The target is a DinB-like domain-containing protein from a Chloroflexota bacterium.

Target sequence: MSTKTDSIAALEKARKAIDDAFAPMPDSALAYLKPGDDYAIGGIVIHLIQSLDGYIATLEALGQAGYRDTEGPAEDESVVEGQLAHARLGLAPAERKSTFAEMAAKQQQLGRLAAKANDDEYARLVGVSYPGDDVPYPTSVALVLQWMTEHFTEHVPHARQLFAEWQTAR

Starting minibinder sequence: SEEKEEAKAELLRLYGPFNATNGEGQSEEAKAALKRAPATFLELPGDDEDDKALLAEIATSFHKNVLRK

This is the structural model for those sequences.
Amino acid sequence: MSTKTDSIAALEKARKAIDDAFAPMPDSALAYLKPGDDYAIGGIVIHLIQSLDGYIATLEALGQAGYRDTEGPAEDESVVEGQLAHARLGLAPAERKSTFAEMAAKQQQLGRLAAKANDDEYARLVGVSYPGDDVPYPTSVALVLQWMTEHFTEHVPHARQLFAEWQTAR
Amino acid sequence: SEEKEEAKAELLRLYGPFNATNGEGQSEEAKAALKRAPATFLELPGDDEDDKALLAEIATSFHKNVLRK
């Protein structure tokens, strides 16, 4: 089991791997929507920010409950719809810098929230109940960091594959 | 305890087919059962580290393949 410090560092490293995957992409690639996909290449970043928002809200709820069983965050349907619509369009050139800065800031915020838990609280597996679902879902601060780290890591080859496809299709 | 071993066996029974396909083709009933079973197991007394690791694995797989998608 990784220490809390190691896991926070791994989260940041995974986020930076997304930065690295996008670095060679010209602005014009970020609006490419592969037929049949739900979001454009730049929409991957919007999707990752949406995940960060959910995980941040989860850690805030856990901390407020004293890292005991609690209710998870509710989603605002209109906000989710707006994020999905934006992700389908990807990123305009003017949005690129600020969107990546937002992702970095939120990744760092998630790390700071995880750091607030002491070692027992960090590893404690508790039930989190989401609105519309009465069954508690096993969650810990450690798992939230693991899930977001894996989410960043998973999208690295995804972004690189889509960029290669865009280069071929143009 | 015997109750916890039965809950663990049920959890593994549900998880096996789910894990084999990363959740593809699983009915809504099967997914609901796999979502519910870890919570039931968590409520039973016990502090076995191998059991906690199993719960974390199943929760992670379900989260990745059902909830996060």
């Amino acid at each position: 089991m990784s220490t809390k410090t190691d896991s926070i560092a791994a989260l940041e490293k995974a986020r930076k791997a997304i930065d690295d995957a996008f670095a060679p992409m010209p602005d014009s690639a970020l609006a490419y929507l592969k037929p049949g996909d739900d979001y454009a290449i730049g929409g991957i970043v919007i999707h990752l920010i949406q995940s960060l928002d959910g995980y941040i809200a989860t850690l805030e709820a856990l901390g407020q409950a004293g890292y005991r069983d609690t209710e998870g965050p509710a989603e605002d349907e209109s906000v989710v719809e707006g994020q999905l619509a934006h992700a389908r369009l990807g990123l305009a050139p003017a949005e690129r810098k600020s969107t990546f800065a937002e992702m970095a800031a939120k990744q760092q915020q998630l790390g700071r929230l995880a750091a607030k838990a002491n070692d027992d609280e960090y590893a404690r597996l508790v039930g989190v109940s989401y609105p519309g679902d009465d069954v508690p879902y096993p969650t810990s601060v450690a798992l939230v960091l693991q899930w977001m780290t894996e989410h960043f890591t998973e999208h690295v080859p995804h972004a690189r594959q889509l960029f290669a496809e865009w280069q071929t299709a143009r | 305890s015997e109750e916890k071993e039965e809950a663990k066996a049920e959890l593994l029974r549900l998880y096996g087919p789910f894990n084999a396909t990363n959740g593809e083709g699983q009915s809504e009933e099967a997914k609901a059962a796999l979502k519910r079973a870890p919570a039931t197991f968590l409520e039973l007394p016990g502090d076995d580290e191998d059991d906690k690791a199993l719960l974390a694995e199943i929760a992670t797989s379900f989260h990745k393949n059902v909830l996060r998608k």

Every structure and every change in binding described here comes from prediction, and none has been measured.

With the swap A56E, the binder is predicted to bind the target more readily than the starting design. Position 56 lies in the binder's third helix, where alanine touches the target's L143. Glutamate keeps that contact and also reaches the target's L125, while the binder's K52 gains a hydrogen bond to the backbone of the target's A123. The longer side chain probably helps by laying its methylene groups against the leucines. This variant becomes the reference, the best design so far, on which the next swap is made.

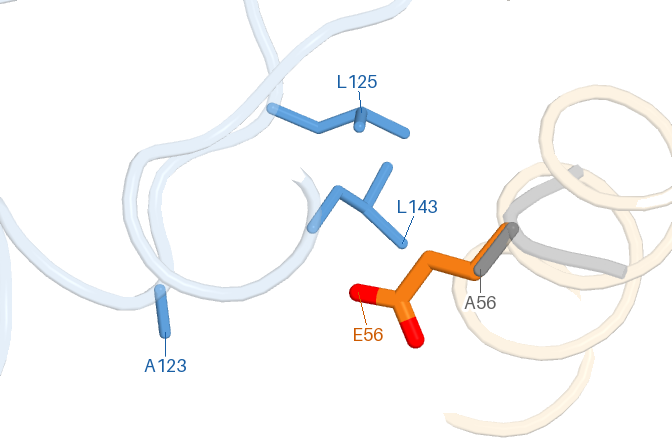
A56E with the target's A123, L125 and L143, showing the old side chain in gray, the new one in orange and target residues in blue. Here and below, any dashes link polar atoms that lie close in one sampled model; the text follows the consensus of the predictions, so the two can differ.

The E57K variant is built from the reference and is predicted to be a far weaker binder. E57, in helix 3, has no steady contact with the target, yet with lysine there the complex cannot be modelled with confidence. The contacts do not explain this, though reversing a charge might disturb the binder's own helices. E57 stays.

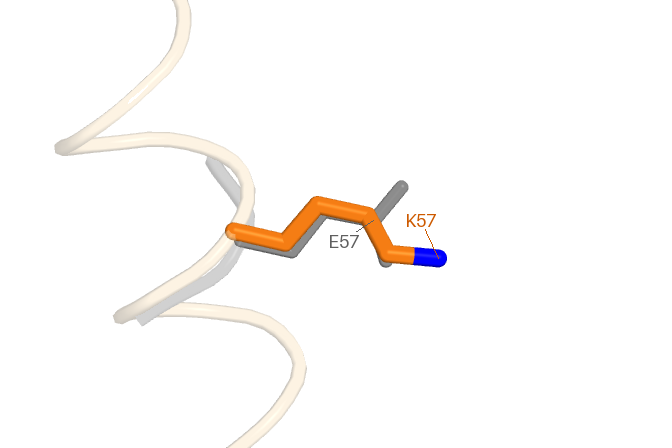
E57K, with no target residue close enough to be drawn.

Carrying I58V, the binder is about unchanged in predicted binding. I58, also in helix 3, only grazes the target's Y137, and the shorter valine makes no lasting contact. So marginal a touch seems to contribute little. The reference keeps isoleucine.

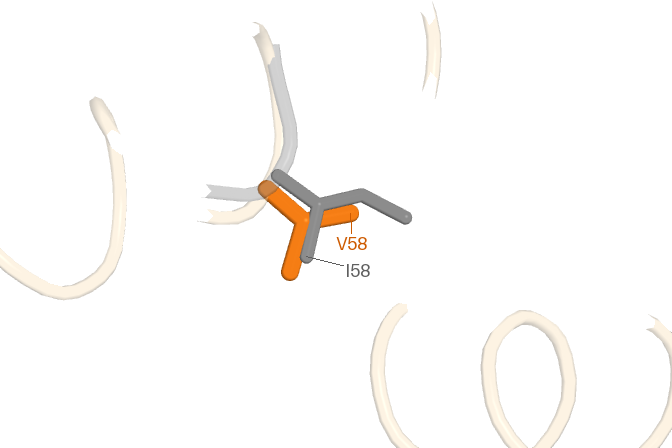
I58V, with no target residue near enough to appear.

With K52V, the binder is expected to bind the target less readily. From helix 3, lysine hydrogen bonds to the backbone of the target's A123 and rests against L125. Valine makes neither contact. It is short, has no donor on its side chain and is less suited to a helix, and any of these could account for the loss. K52 is retained.

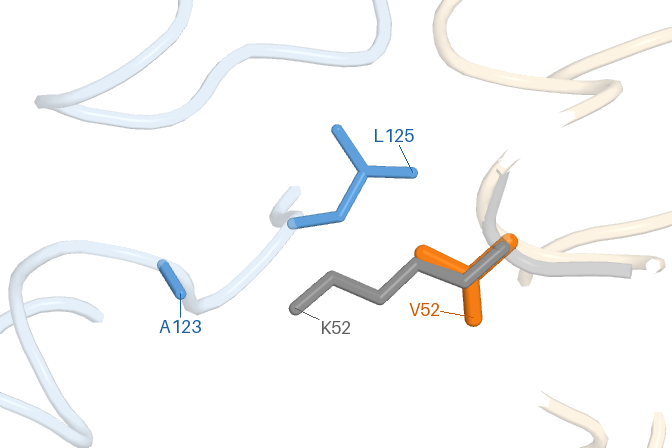
K52V with the target's A123 and L125.

The G16D variant comes out as the stronger binder in the prediction. Position 16 is in helix 1, and neither residue there holds a contact with the target, so the interface offers no explanation. Glycine is flexible and tends to destabilize helices, so replacing it may steady the binder's fold. The reference now carries A56E and G16D.

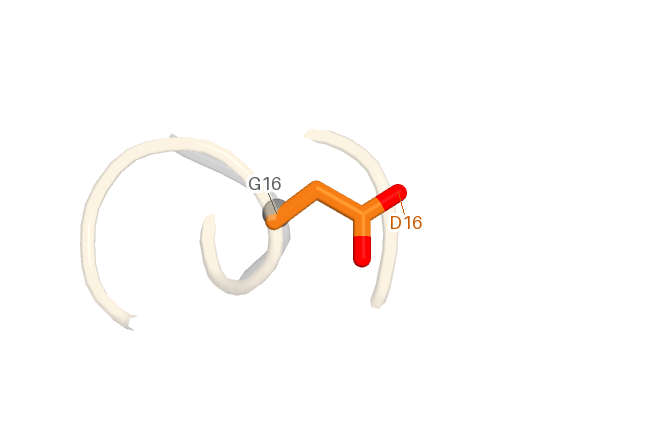
G16D, with no target residue within drawing range.

Carrying A59T, the binder is impaired in predicted binding. A59, in helix 3, makes a backbone hydrogen bond to the target's Y137 and sits against Y137 and P138. Threonine keeps the Y137 contacts but trades P138 for W147, and the binder's R36 gains a salt bridge to the target's D134. A backbone hydrogen bond needs the chains to approach closely, and a larger side chain plausibly spoils that fit. Alanine stays.

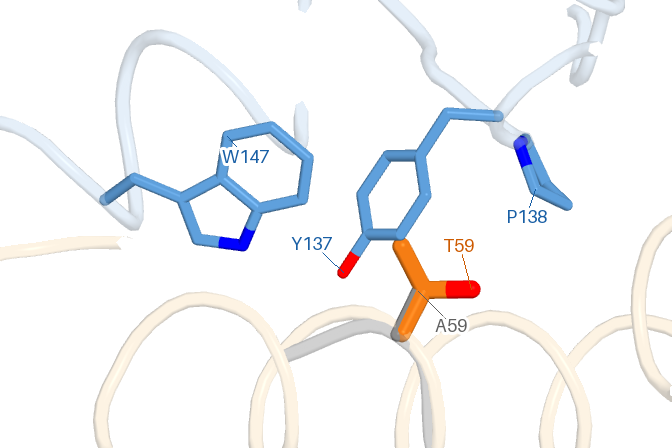
A59T with the target's Y137, P138 and W147.

With P38M, the binder is predicted to bind the target much more readily. Proline, in helix 2, touches only the target's P138, whereas methionine lies across both Y137 and P138. The binder's K35 also gains contact with Y137, while its A39 loses contact with V135. A flexible, nonpolar side chain probably suits the two rings on this target strand, and removing a proline may also relax the helix. P38M joins the reference.

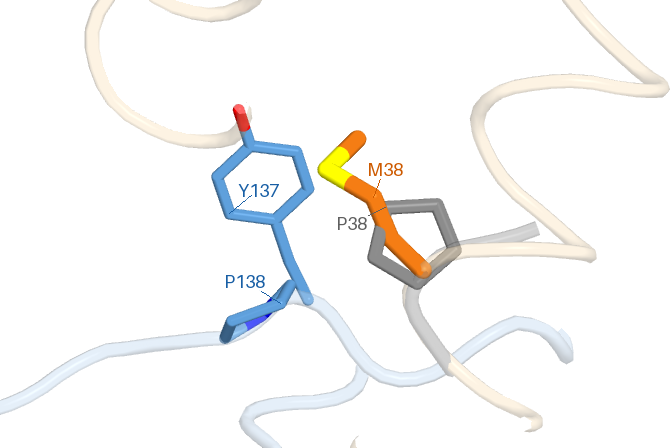
P38M with the target's Y137 and P138.

The L55K variant is, by prediction, a far weaker binder than the new reference. Leucine in helix 3 spans the target's L125 and P138, while lysine keeps only L125. Other binder contacts go too: R36 with V135, M38 with Y137, and the hydrogen bond from K52 to A123. K35 gains a hydrogen bond to Y137. The likely lesson is that a slender, charged side chain cannot fill this nonpolar site as leucine does. L55 remains.

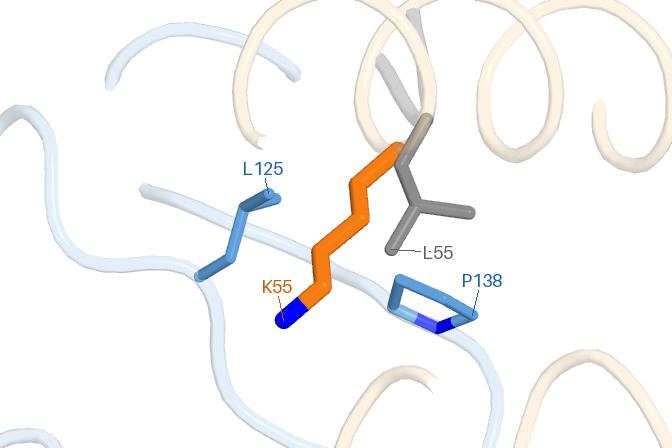
L55K with the target's L125 and P138.

Carrying F62Y, the binder is essentially level with the reference in computed binding. Either ring, projecting from helix 3, lies against the target's Y137. The added hydroxyl finds no hydrogen bond on the target, and a new contact between the binder's K64 and the target's E154 brings no evident benefit. The reference keeps phenylalanine.

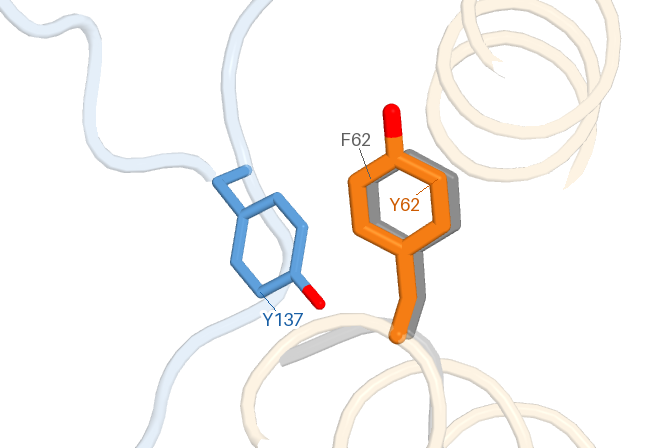
F62Y with the target's Y137.

With L67R, the binder is expected to bind about as before. Leucine, at the end of helix 3, touches the target's Y137, and so does arginine, while the binder's H63 gains packing against the same tyrosine. This position presumably lies open enough to solvent to accommodate a charge. The swap is not carried forward.

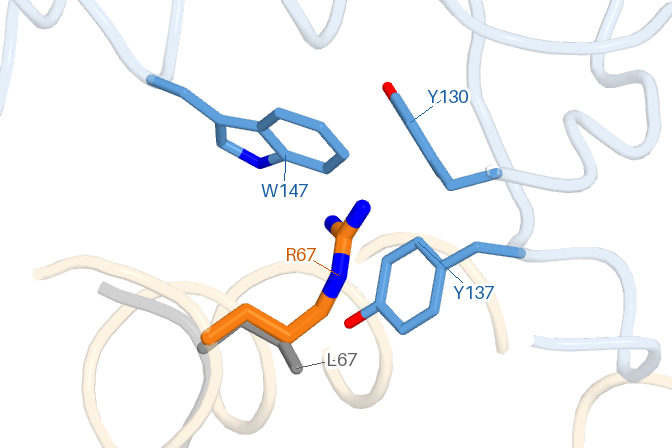
L67R with the target's Y130, Y137 and W147.

The R68S variant is predicted to be neither clearly stronger nor weaker. In the binder's terminal loop, arginine leans on the target's H151 and forms a salt bridge with E154. Serine loses the bridge and only brushes H151. Exposed salt bridges often contribute little, because water competes for both charges, and that may be the case here. R68 stays.

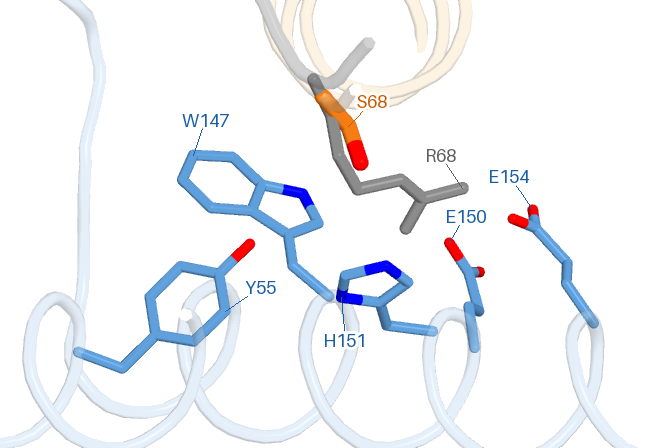
R68S with the target's Y55, W147, E150, H151 and E154.

Carrying A59I, the binder falls below the reference in predicted binding. Isoleucine keeps alanine's backbone hydrogen bond and its contacts with the target's Y137 and P138, and adds L125 and W147. However, the binder's M38 and L55 both lose contact with P138. As with threonine, the extra bulk seems to disturb a close fit, so one residue can touch more of the target while the whole interface suffers. A59 is kept.

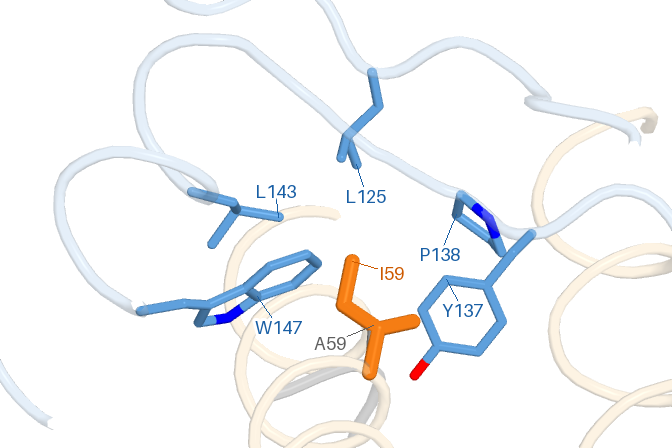
A59I with the target's L125, Y137, P138, L143 and W147.

With K64Q, the binder is predicted to bind much as it did. Lysine in helix 3 forms a salt bridge with the target's E154, whereas glutamine hydrogen bonds to E150, one turn away on the same target helix. Either the two polar contacts are of similar value or neither matters much. The reference keeps lysine.

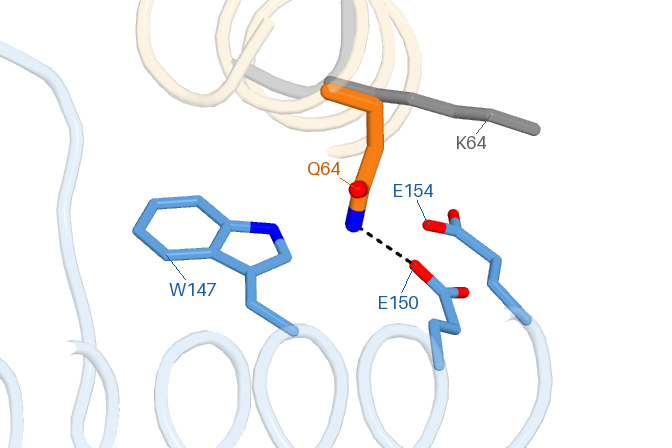
K64Q with the target's W147, E150 and E154.

The L55A variant is modelled as a much weaker binder. Where leucine covers the target's L125 and P138, alanine scarcely reaches L125, and the binder's M38 and A59 stop packing against Y137. Alanine brings no charge, so together with L55K this suggests that the site needs nonpolar bulk, which also helps seat the neighboring residues. L55 stays.

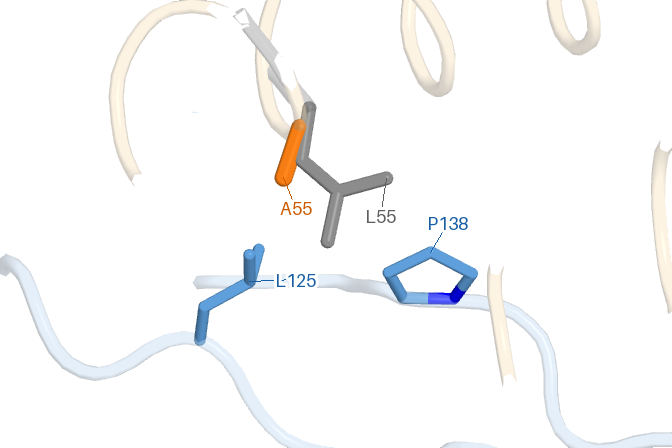
L55A with the target's L125 and P138.

Carrying L67F, the binder shows no clear change in predicted binding. Phenylalanine rests on the target's Y137, as leucine does. Aliphatic, charged and aromatic side chains all fare alike here, which points to a tolerant position at the edge of the interface. Leucine is retained.

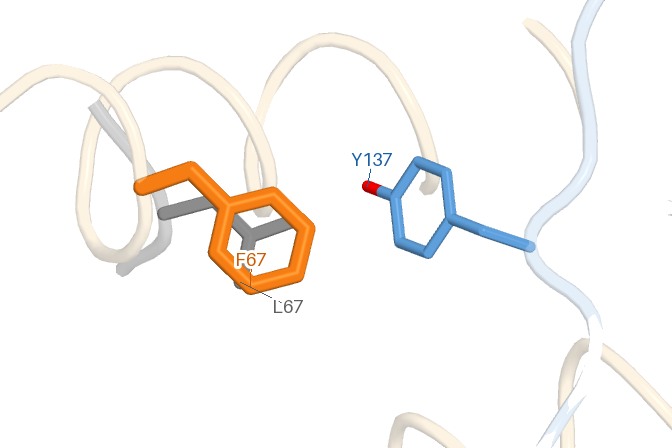
L67F with the target's Y137.

With A59W, the binder is expected to bind far less readily. Tryptophan touches the target's Y137, P138 and W147 and hydrogen bonds to the backbone of P138, but alanine's backbone hydrogen bond to Y137 is gone. In the binder, M38 loses both Y137 and P138, and F62 loses Y137, although K35 gains a hydrogen bond to it. The largest replacement at position 59 does the most harm, consistent with a tight space where bulk displaces neighbors. Alanine remains.

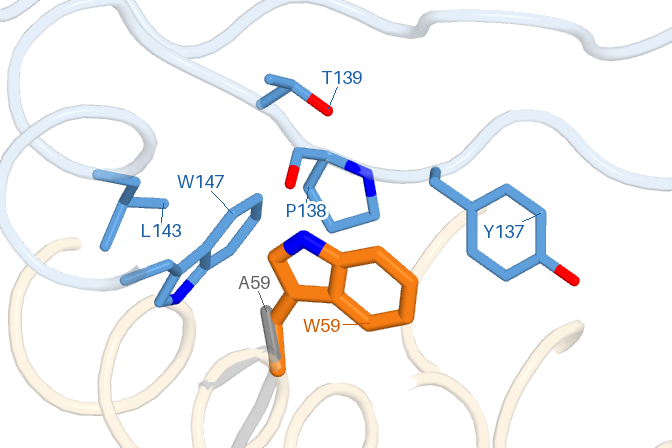
A59W with the target's Y137, P138, T139, L143 and W147.

The E56R variant is computed to be about as strong a binder as the reference. Arginine lies against the target's L125 and L143 just as glutamate does, which suggests that reach matters more than the sign of the charge. The binder's K52 loses its contacts with A123 and L125 at no evident net cost, so those contacts may not fully explain the K52V result. E56 stays.

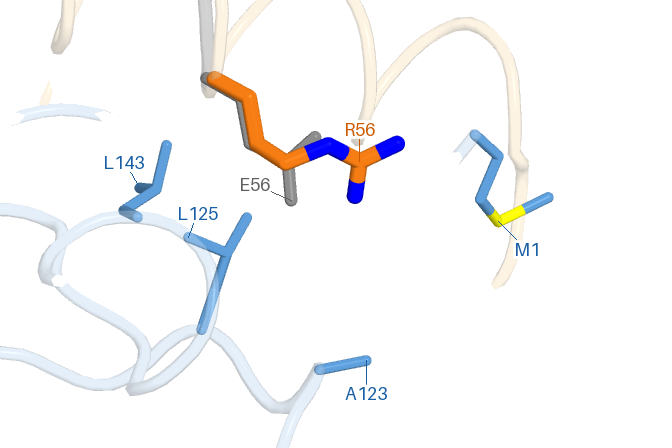
E56R with the target's M1, A123, L125 and L143.

Carrying M38E, the binder is severely impaired in predicted binding. Methionine covers the target's Y137 and P138, but glutamate yields no reliable model of the complex, so there are no new contacts to compare. The two side chains are similar in length, and the probable cause is the cost of placing a carboxylate on a largely nonpolar surface. M38 is kept.

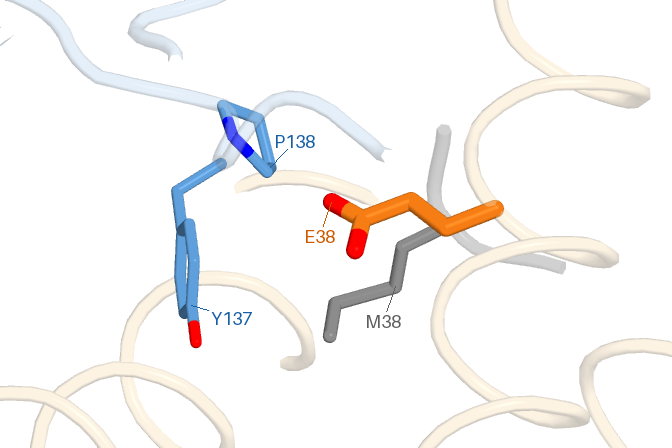
M38E with the target's Y137 and P138.

The best design overall carries G16D, P38M and A56E. It is predicted to bind far better than the starting design, and its interface is modelled with confidence.

Final sequence: SEEKEEAKAELLRLYDPFNATNGEGQSEEAKAALKRAMATFLELPGDDEDDKALLEEIATSFHKNVLRK

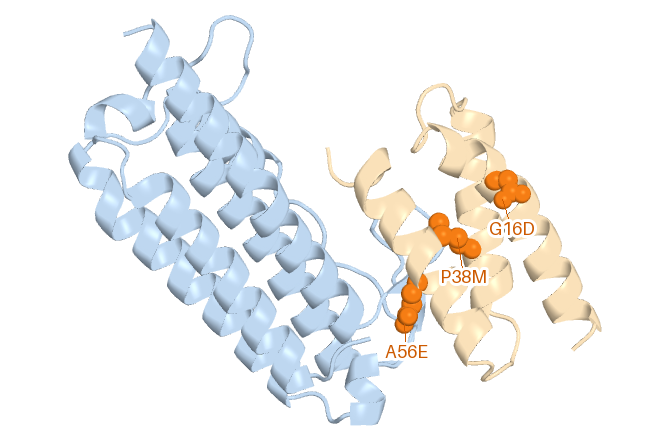
The whole final complex, with the target in pale blue, the binder in pale orange and the side chains that differ from the start as orange spheres.

For this target, the predictions favor a binder whose second and third helices fit closely over the target's L125, Y137 and P138. On the binder, that means a flexible, nonpolar methionine at 38, the nonpolar bulk of leucine at 55 and a small alanine at 59. Position 56 does well with a side chain of either charge that is long enough to reach L125 and L143, and position 52 prefers lysine to valine. The binder's T60 and H63 hydrogen bond to the target's W147 and Y55, respectively, but neither is varied, so their importance is untested.

Binder positions 58, 62, 64, 67 and 68 tolerate the swaps tried, with no predicted gain. Away from the contacts, the predictions favor aspartate over glycine at 16 and glutamate over lysine at 57. Above all, they advise against a negative charge at 38, a charged or small residue at 55, and added bulk at 59.